The binder covers a histidine-rich patch of strands and loops on 6-carboxy-5,6,7,8-tetrahydropterin synthase from Thermodesulfobacteriota. It is a helical minibinder of 86 residues, and every change below is made to it. All structures and outcomes are computed predictions about the interface, not measurements.

Target: MLTITKEFSFHAAHRLHLRNLSESDNLRIYGNCARLHGHTYRLQVQLAGRPDETGMILHFGELKGIVQREVLSRYDHADLSDLPEYHDLPATAENMAEHIFRTLDRALVSNRFRLEQVTVFETQTAWATRSRDGGEHA

Starting binder, our first lead: SKEEKEEKENKKTSEANDAEFEELMNSLGNYDFDDDNKEFLKKLEEDYLKARKKEKKEKSPKKKRKLLRKQQSALKLIKLIIKSYQ

The two are predicted to dock like this:
């Protein structure tokens, strides 16, 4: 399987809380993460596919443009907790990877390649990965 | 002219950004940030200063305005973090 990957970086803040739970329950579950705090995220976007006659699966500049338009324009320097997709679910690395995957999958339509996975690094050592075959029927 | 109007607006925005940045940086000592947010705020300060340095060197009013918006984005997030400690 041939893949290409491009990495992006953005700053954002979030707080981890469930709006249907009490403040004390959220504090018990999330601890200090229930208070607004920031991360410098890394986002890796991986495509699997075949090169065209120019030798590219997709031009990295075109991939950059799509990710900028579909994701970074909304996420960079934002309070993620204010985004509609994170109203009923907290913006954990897991939930971010899932939503970003679904968003980019709709934008990256081709008969030569597909979105293979998305990885969201919350810190240098902690990340979540959503893969196309991510065990929906494991 | 359109170019003169755009340059005047950029200068006004640049002065407003710098004034707000100085106010925010001077206020940081008023809060007991945890280590993670101290590190994050330092990165946002660096982002602001980097965009400002590029903006001061930029000749194109359009590209200059883009760099001014990057400055504003950093200020917005700094303010959000500070507000969470108020």

Problem. E22, in helix 1, has no lasting contact with the target. True or false: E22K is predicted to outperform the current lead.

Solution. False, the two tie. Lysine makes no steady contact either, so the charge reversal probably goes unfelt.

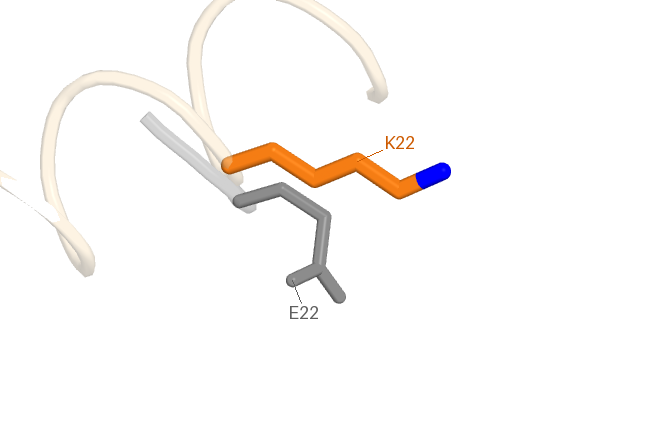
E22K, with no target residue near enough to draw; close-ups show old side chains gray, new ones orange and target residues blue. These views use one predicted model apiece and draw its polar contacts as dashes; only those that persist from model to model count as bonds in the text.

Problem. In helix 3, L77 rests against the target's H11, A12 and H77, and Y85 against its R35. Does L77F with Y85H improve or worsen predicted binding?

Solution. It worsens it greatly, and no reliable bound arrangement emerges. Phenylalanine may be too bulky for leucine's place, but neither change is tested alone.

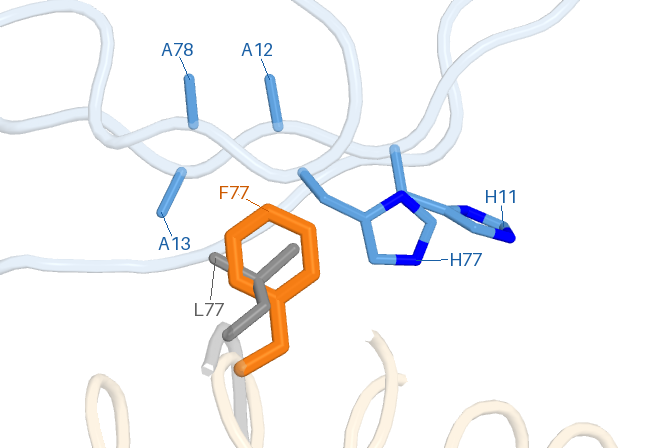
L77F with target H11, A12, A13, H77 and A78.

Problem. F40, in helix 2, lies against the target's H11, G38 and H39. True or false: F40T weakens predicted binding.

Solution. True, and the binder's placement becomes uncertain. A short, branched threonine probably cannot cover the surface that the ring does.

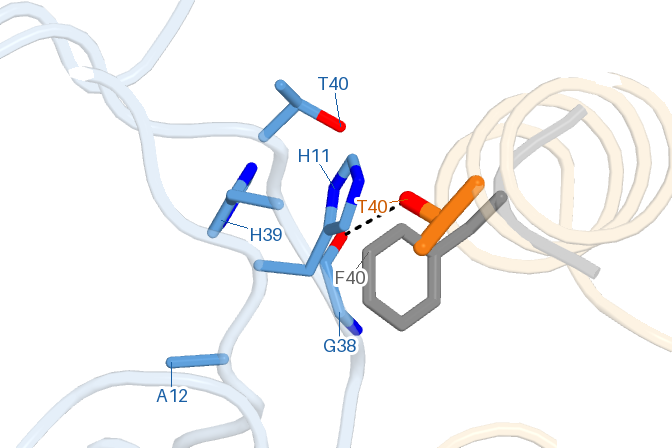
F40T with target H11, A12, G38, H39 and T40.

Problem. S73, in helix 3, sits against the target's H77. Which is expected to bind more strongly, S73G or the current lead?

Solution. The mutant, which becomes the current lead. Glycine only grazes that histidine, while the binder's D47 now nestles against target H11. Removing the side chain may let the helices settle more snugly.

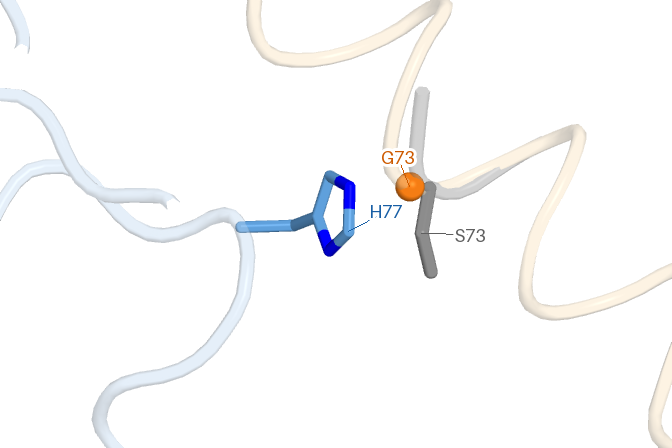
S73G with target H77.

Problem. K43, in helix 2, just brushes the target's T40. True or false: K43D would beat the current lead in predicted binding.

Solution. True, by a wide margin, and it is carried forward. Aspartate hydrogen-bonds to target T40. Its short carboxylate seems well placed to accept a bond that the long, flexible lysine does not make.

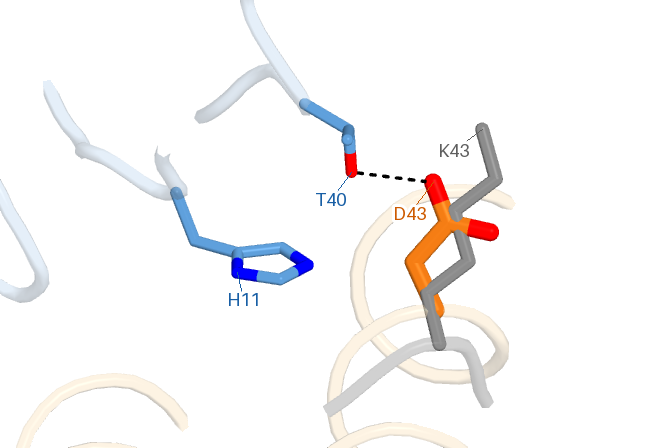
K43D with target H11 and T40.

Problem. Y85 leans on the target's R35. Can you tell whether Y85I helps or hurts predicted binding?

Solution. Neither; it looks neutral, and the lead stands. Isoleucine lets go of R35, and the binder's N37 stops packing against target H37, so these contacts appear dispensable here.

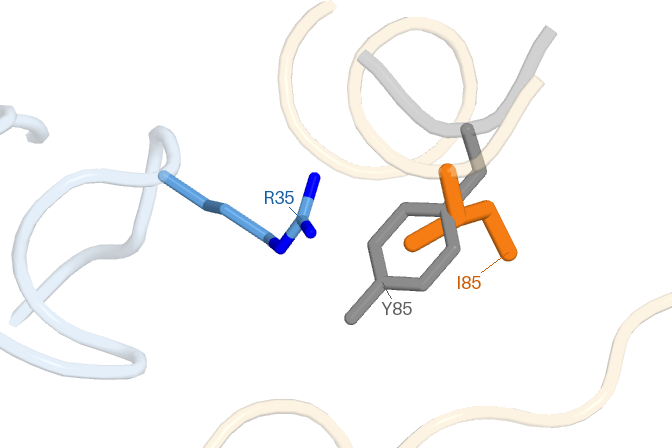
Y85I with target R35.

Problem. A74, in helix 3, lightly touches the target's H77. True or false: A74I makes a weaker binder in the prediction.

Solution. True, much weaker. Isoleucine still only skims that histidine. The binder's L77 gains contact with target A12, but its D47 loses a hydrogen bond to target H77. The added bulk may disturb how the helices meet the histidine.

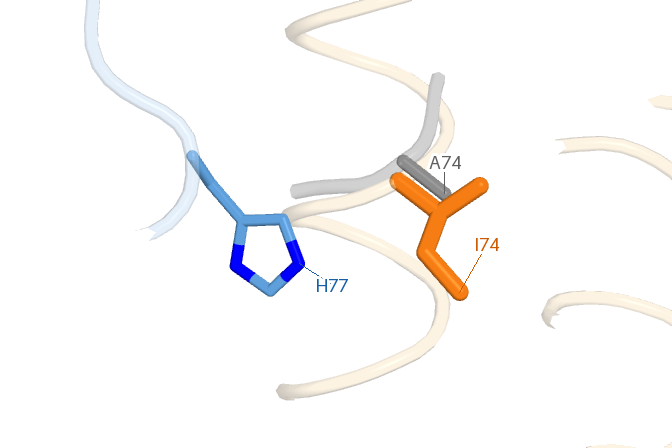
A74I with target H77.

Problem. In helix 3, L80 grazes the target's L36 and D79, and Y85 meets its R35. Which has the stronger predicted binding, L80V with Y85N or the current lead?

Solution. The lead. Valine fits against target L36 and the binder's L77 reaches target A12, but asparagine releases R35 and the binder's N37 slips off target H37. Y85I tolerates the same losses, so the contacts leave this decline unexplained.

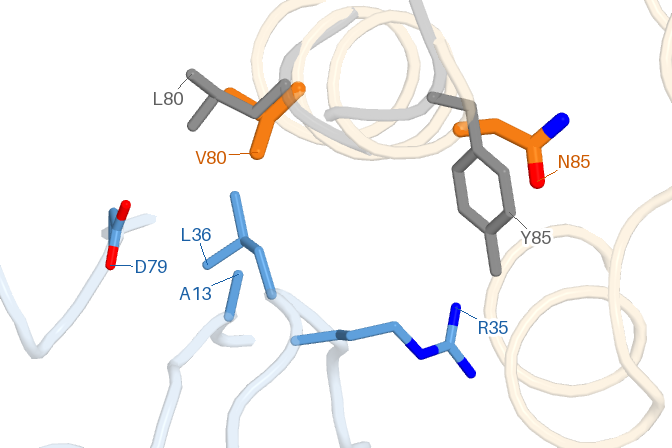
L80V and Y85N with target A13, R35, L36 and D79.

Problem. In helix 2, D36 has no steady partner, while D47 lies against the target's H11 and hydrogen-bonds to its H77. True or false: D36T with D47E is expected to outperform the current lead.

Solution. True, and both changes are kept. Threonine rests against target H37, glutamate contacts and hydrogen-bonds to both H11 and H77, and the binder's N37 gains a bond to the backbone of target G38. Glutamate's extra carbon plausibly helps it bridge the histidines, though either change could account for the gain.

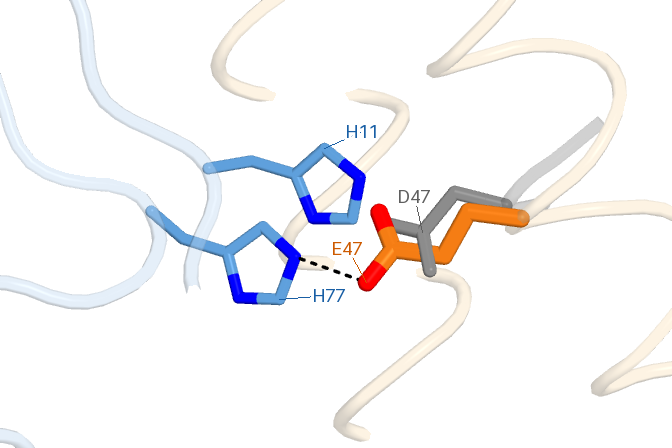
D47E with target H11 and H77.

Problem. N37, in helix 2, hydrogen-bonds to the backbone of the target's L36 and G38 and lies against its H37. Does N37R improve or worsen modelled binding?

Solution. It worsens it. Arginine bonds to the backbone of target N32, R35 and L36 and stays against H37, while the binder's D34 also bonds to N32. However, the G38 bond is gone, and the binder's T36 leaves H37. The compact amide probably seats the helix better.

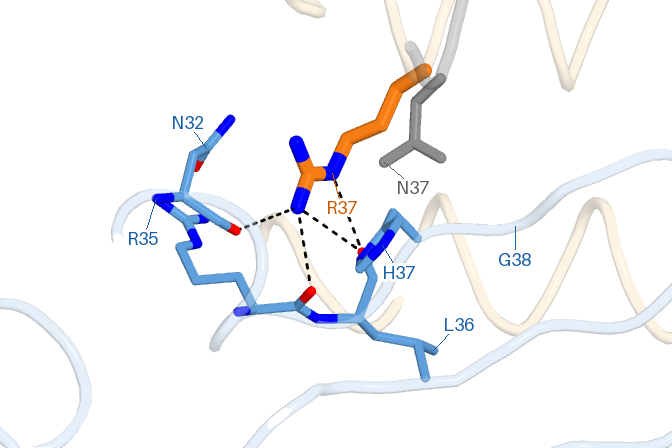
N37R with target N32, R35, L36, H37 and G38.

Problem. F40 covers the target's H11, G38 and H39, and G73 skims its H77. True or false: F40S with G73T lowers predicted affinity.

Solution. True, sharply, and the complex has no dependable arrangement. Losing the ring and refilling the space at 73 could each contribute.

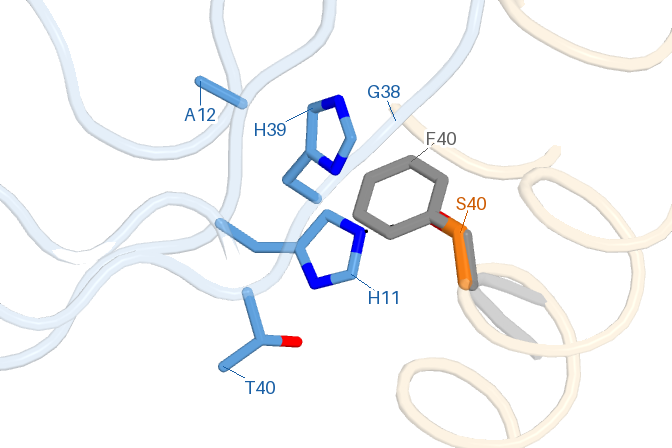
F40S with target H11, A12, G38, H39 and T40.

Problem. E7, in helix 1, makes no regular contact with the target. Which should bind more strongly in the model, E7A or the current lead?

Solution. Neither; they look equivalent, and the lead stays. Alanine also finds no partner, suggesting again that helix 1 contributes little directly.

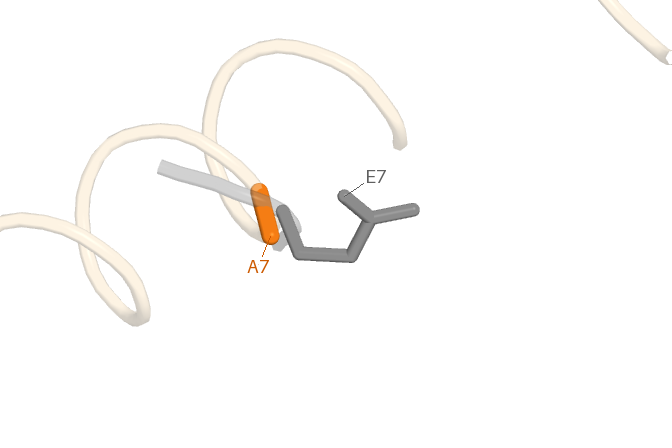
E7A, with no target residue near enough to draw.

Problem. E47 bridges the target's H11 and H77, and K70, in helix 3, brushes the latter. True or false: E47F with K70R is predicted to beat the current lead.

Solution. False, it underperforms. Phenylalanine touches both histidines but forms neither hydrogen bond, arginine remains marginal, and the binder's L77 picks up target A12. The missing bonds are the likely cost, although the changes are not separated.

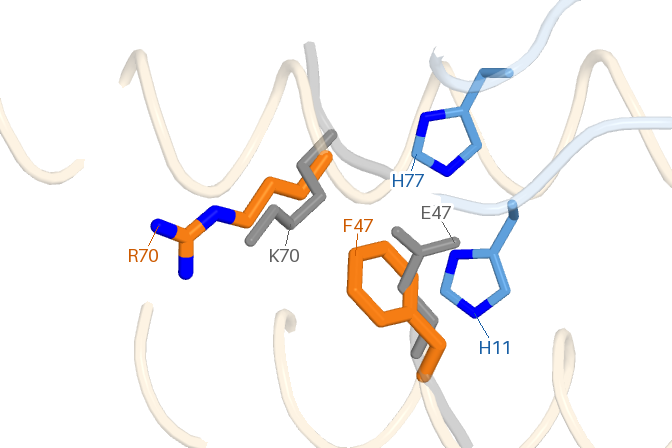
E47F and K70R with target H11 and H77.

Problem. F40 sits over the target's H11, G38 and H39, while L80 grazes its L36 and D79. Does F40M with L80R help or hurt predicted binding?

Solution. It hurts badly. Arginine lies along target L36 and forms a salt bridge with D79, and the binder's L77 meets target A12. But methionine trades target H11 for T40, and the binder's E47 loses its H11 bond and its packing against both histidines. The salt bridge apparently cannot repay that disruption, whichever change causes it.

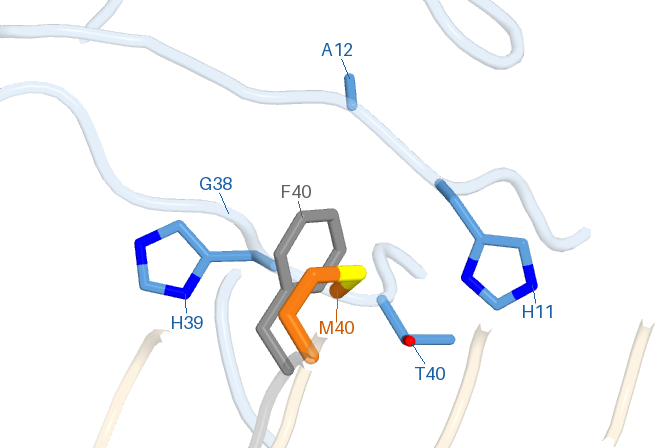
F40M with target H11, A12, G38, H39 and T40.

Problem. Start again from F40, against the target's H11, G38 and H39, and A74, just touching its H77. True or false: F40M with A74H weakens computed binding.

Solution. True, greatly. Methionine keeps the ring's partners, the new histidine contacts and hydrogen-bonds to target H77, and the binder's L77 adds target A12 and A13. Yet the binder's N37, D43 and E47 lose their bonds to target G38, T40 and H11, respectively. As with A74I, crowding may shift the helices, though methionine could share the blame.

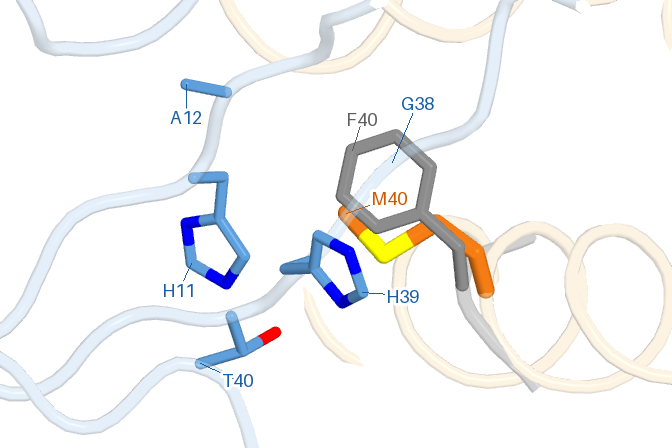
F40M with target H11, A12, G38, H39 and T40.

Problem. In helix 2, D43 hydrogen-bonds to the target's T40, and L44 rests against its H11. Which is expected to bind more strongly, D43Q with L44K or the current lead?

Solution. The lead, by far. Glutamine scarcely reaches target T40. Lysine bonds to target H11, but the binder's F40 loses contact with that histidine, E47 loses its bond to it, and N37 loses its bond to target G38. New contacts from the binder's K76 to target H77 and its L77 to target A12 seem poor compensation. Either change could be responsible.

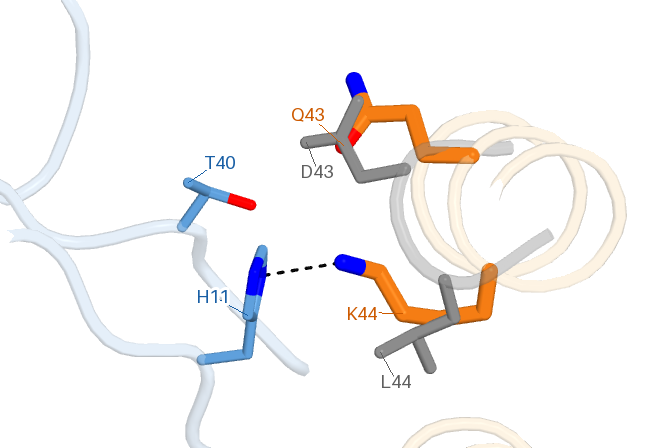
L44K and D43Q with target H11 and T40.

Problem. F40 spans the target's H11, G38 and H39. True or false: F40S alone is predicted to outperform the current lead.

Solution. False, it falls far behind. Serine retains only G38. Although the binder's L77 gains target A12, its I81 leaves target L36 and H37, and its S84 leaves L36. The ring therefore seems to support helix 3's fit as well as its own.

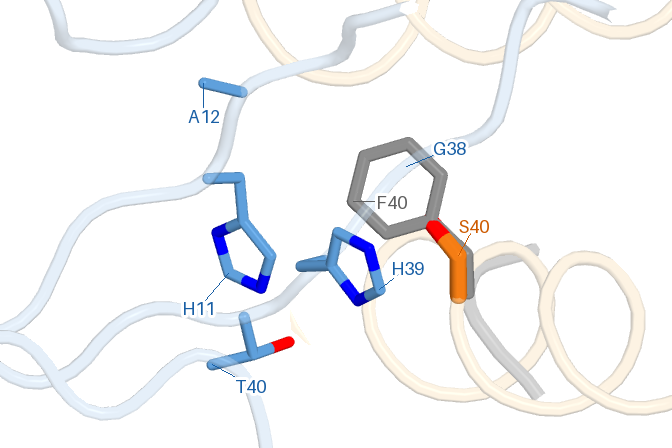
F40S with target H11, A12, G38, H39 and T40.

The best design carries D36T, K43D, D47E and S73G. Its modelled interface is confident, and its predicted binding is far better than the starting binder's.

Final binder: SKEEKEEKENKKTSEANDAEFEELMNSLGNYDFDDTNKEFLKDLEEEYLKARKKEKKEKSPKKKRKLLRKQQGALKLIKLIIKSYQ

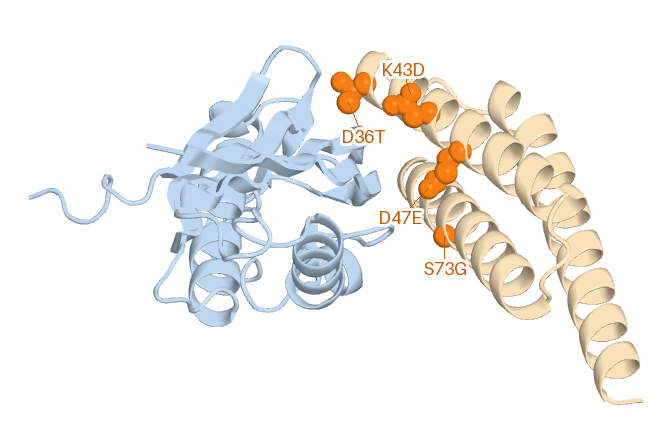
The final complex, with the target pale blue, the binder pale orange and side chains that differ from the start as orange spheres.

What does this target want? On helix 2, the predictions favor a large ring at 40, over target H11, G38 and H39, with leucine at 44 beside H11. Around these they favor well-placed hydrogen bonds: asparagine at 37 to the target backbone, aspartate at 43 to target T40, and glutamate at 47 to target H11 and H77, tested together with threonine at 36 against target H37.

On helix 3, they favor glycine at 73 and alanine at 74, leaving room beside target H77. The best design also keeps L77 against target H11 and H77, K76 bonded to the backbone of target H77, and I81 and S84 against target L36. Binder positions 7, 22 and 85 tolerate the single changes tried. The predictions discourage shrinking 40, enlarging 74, placing arginine at 37, and adding contacts at the expense of helix 2's hydrogen bonds.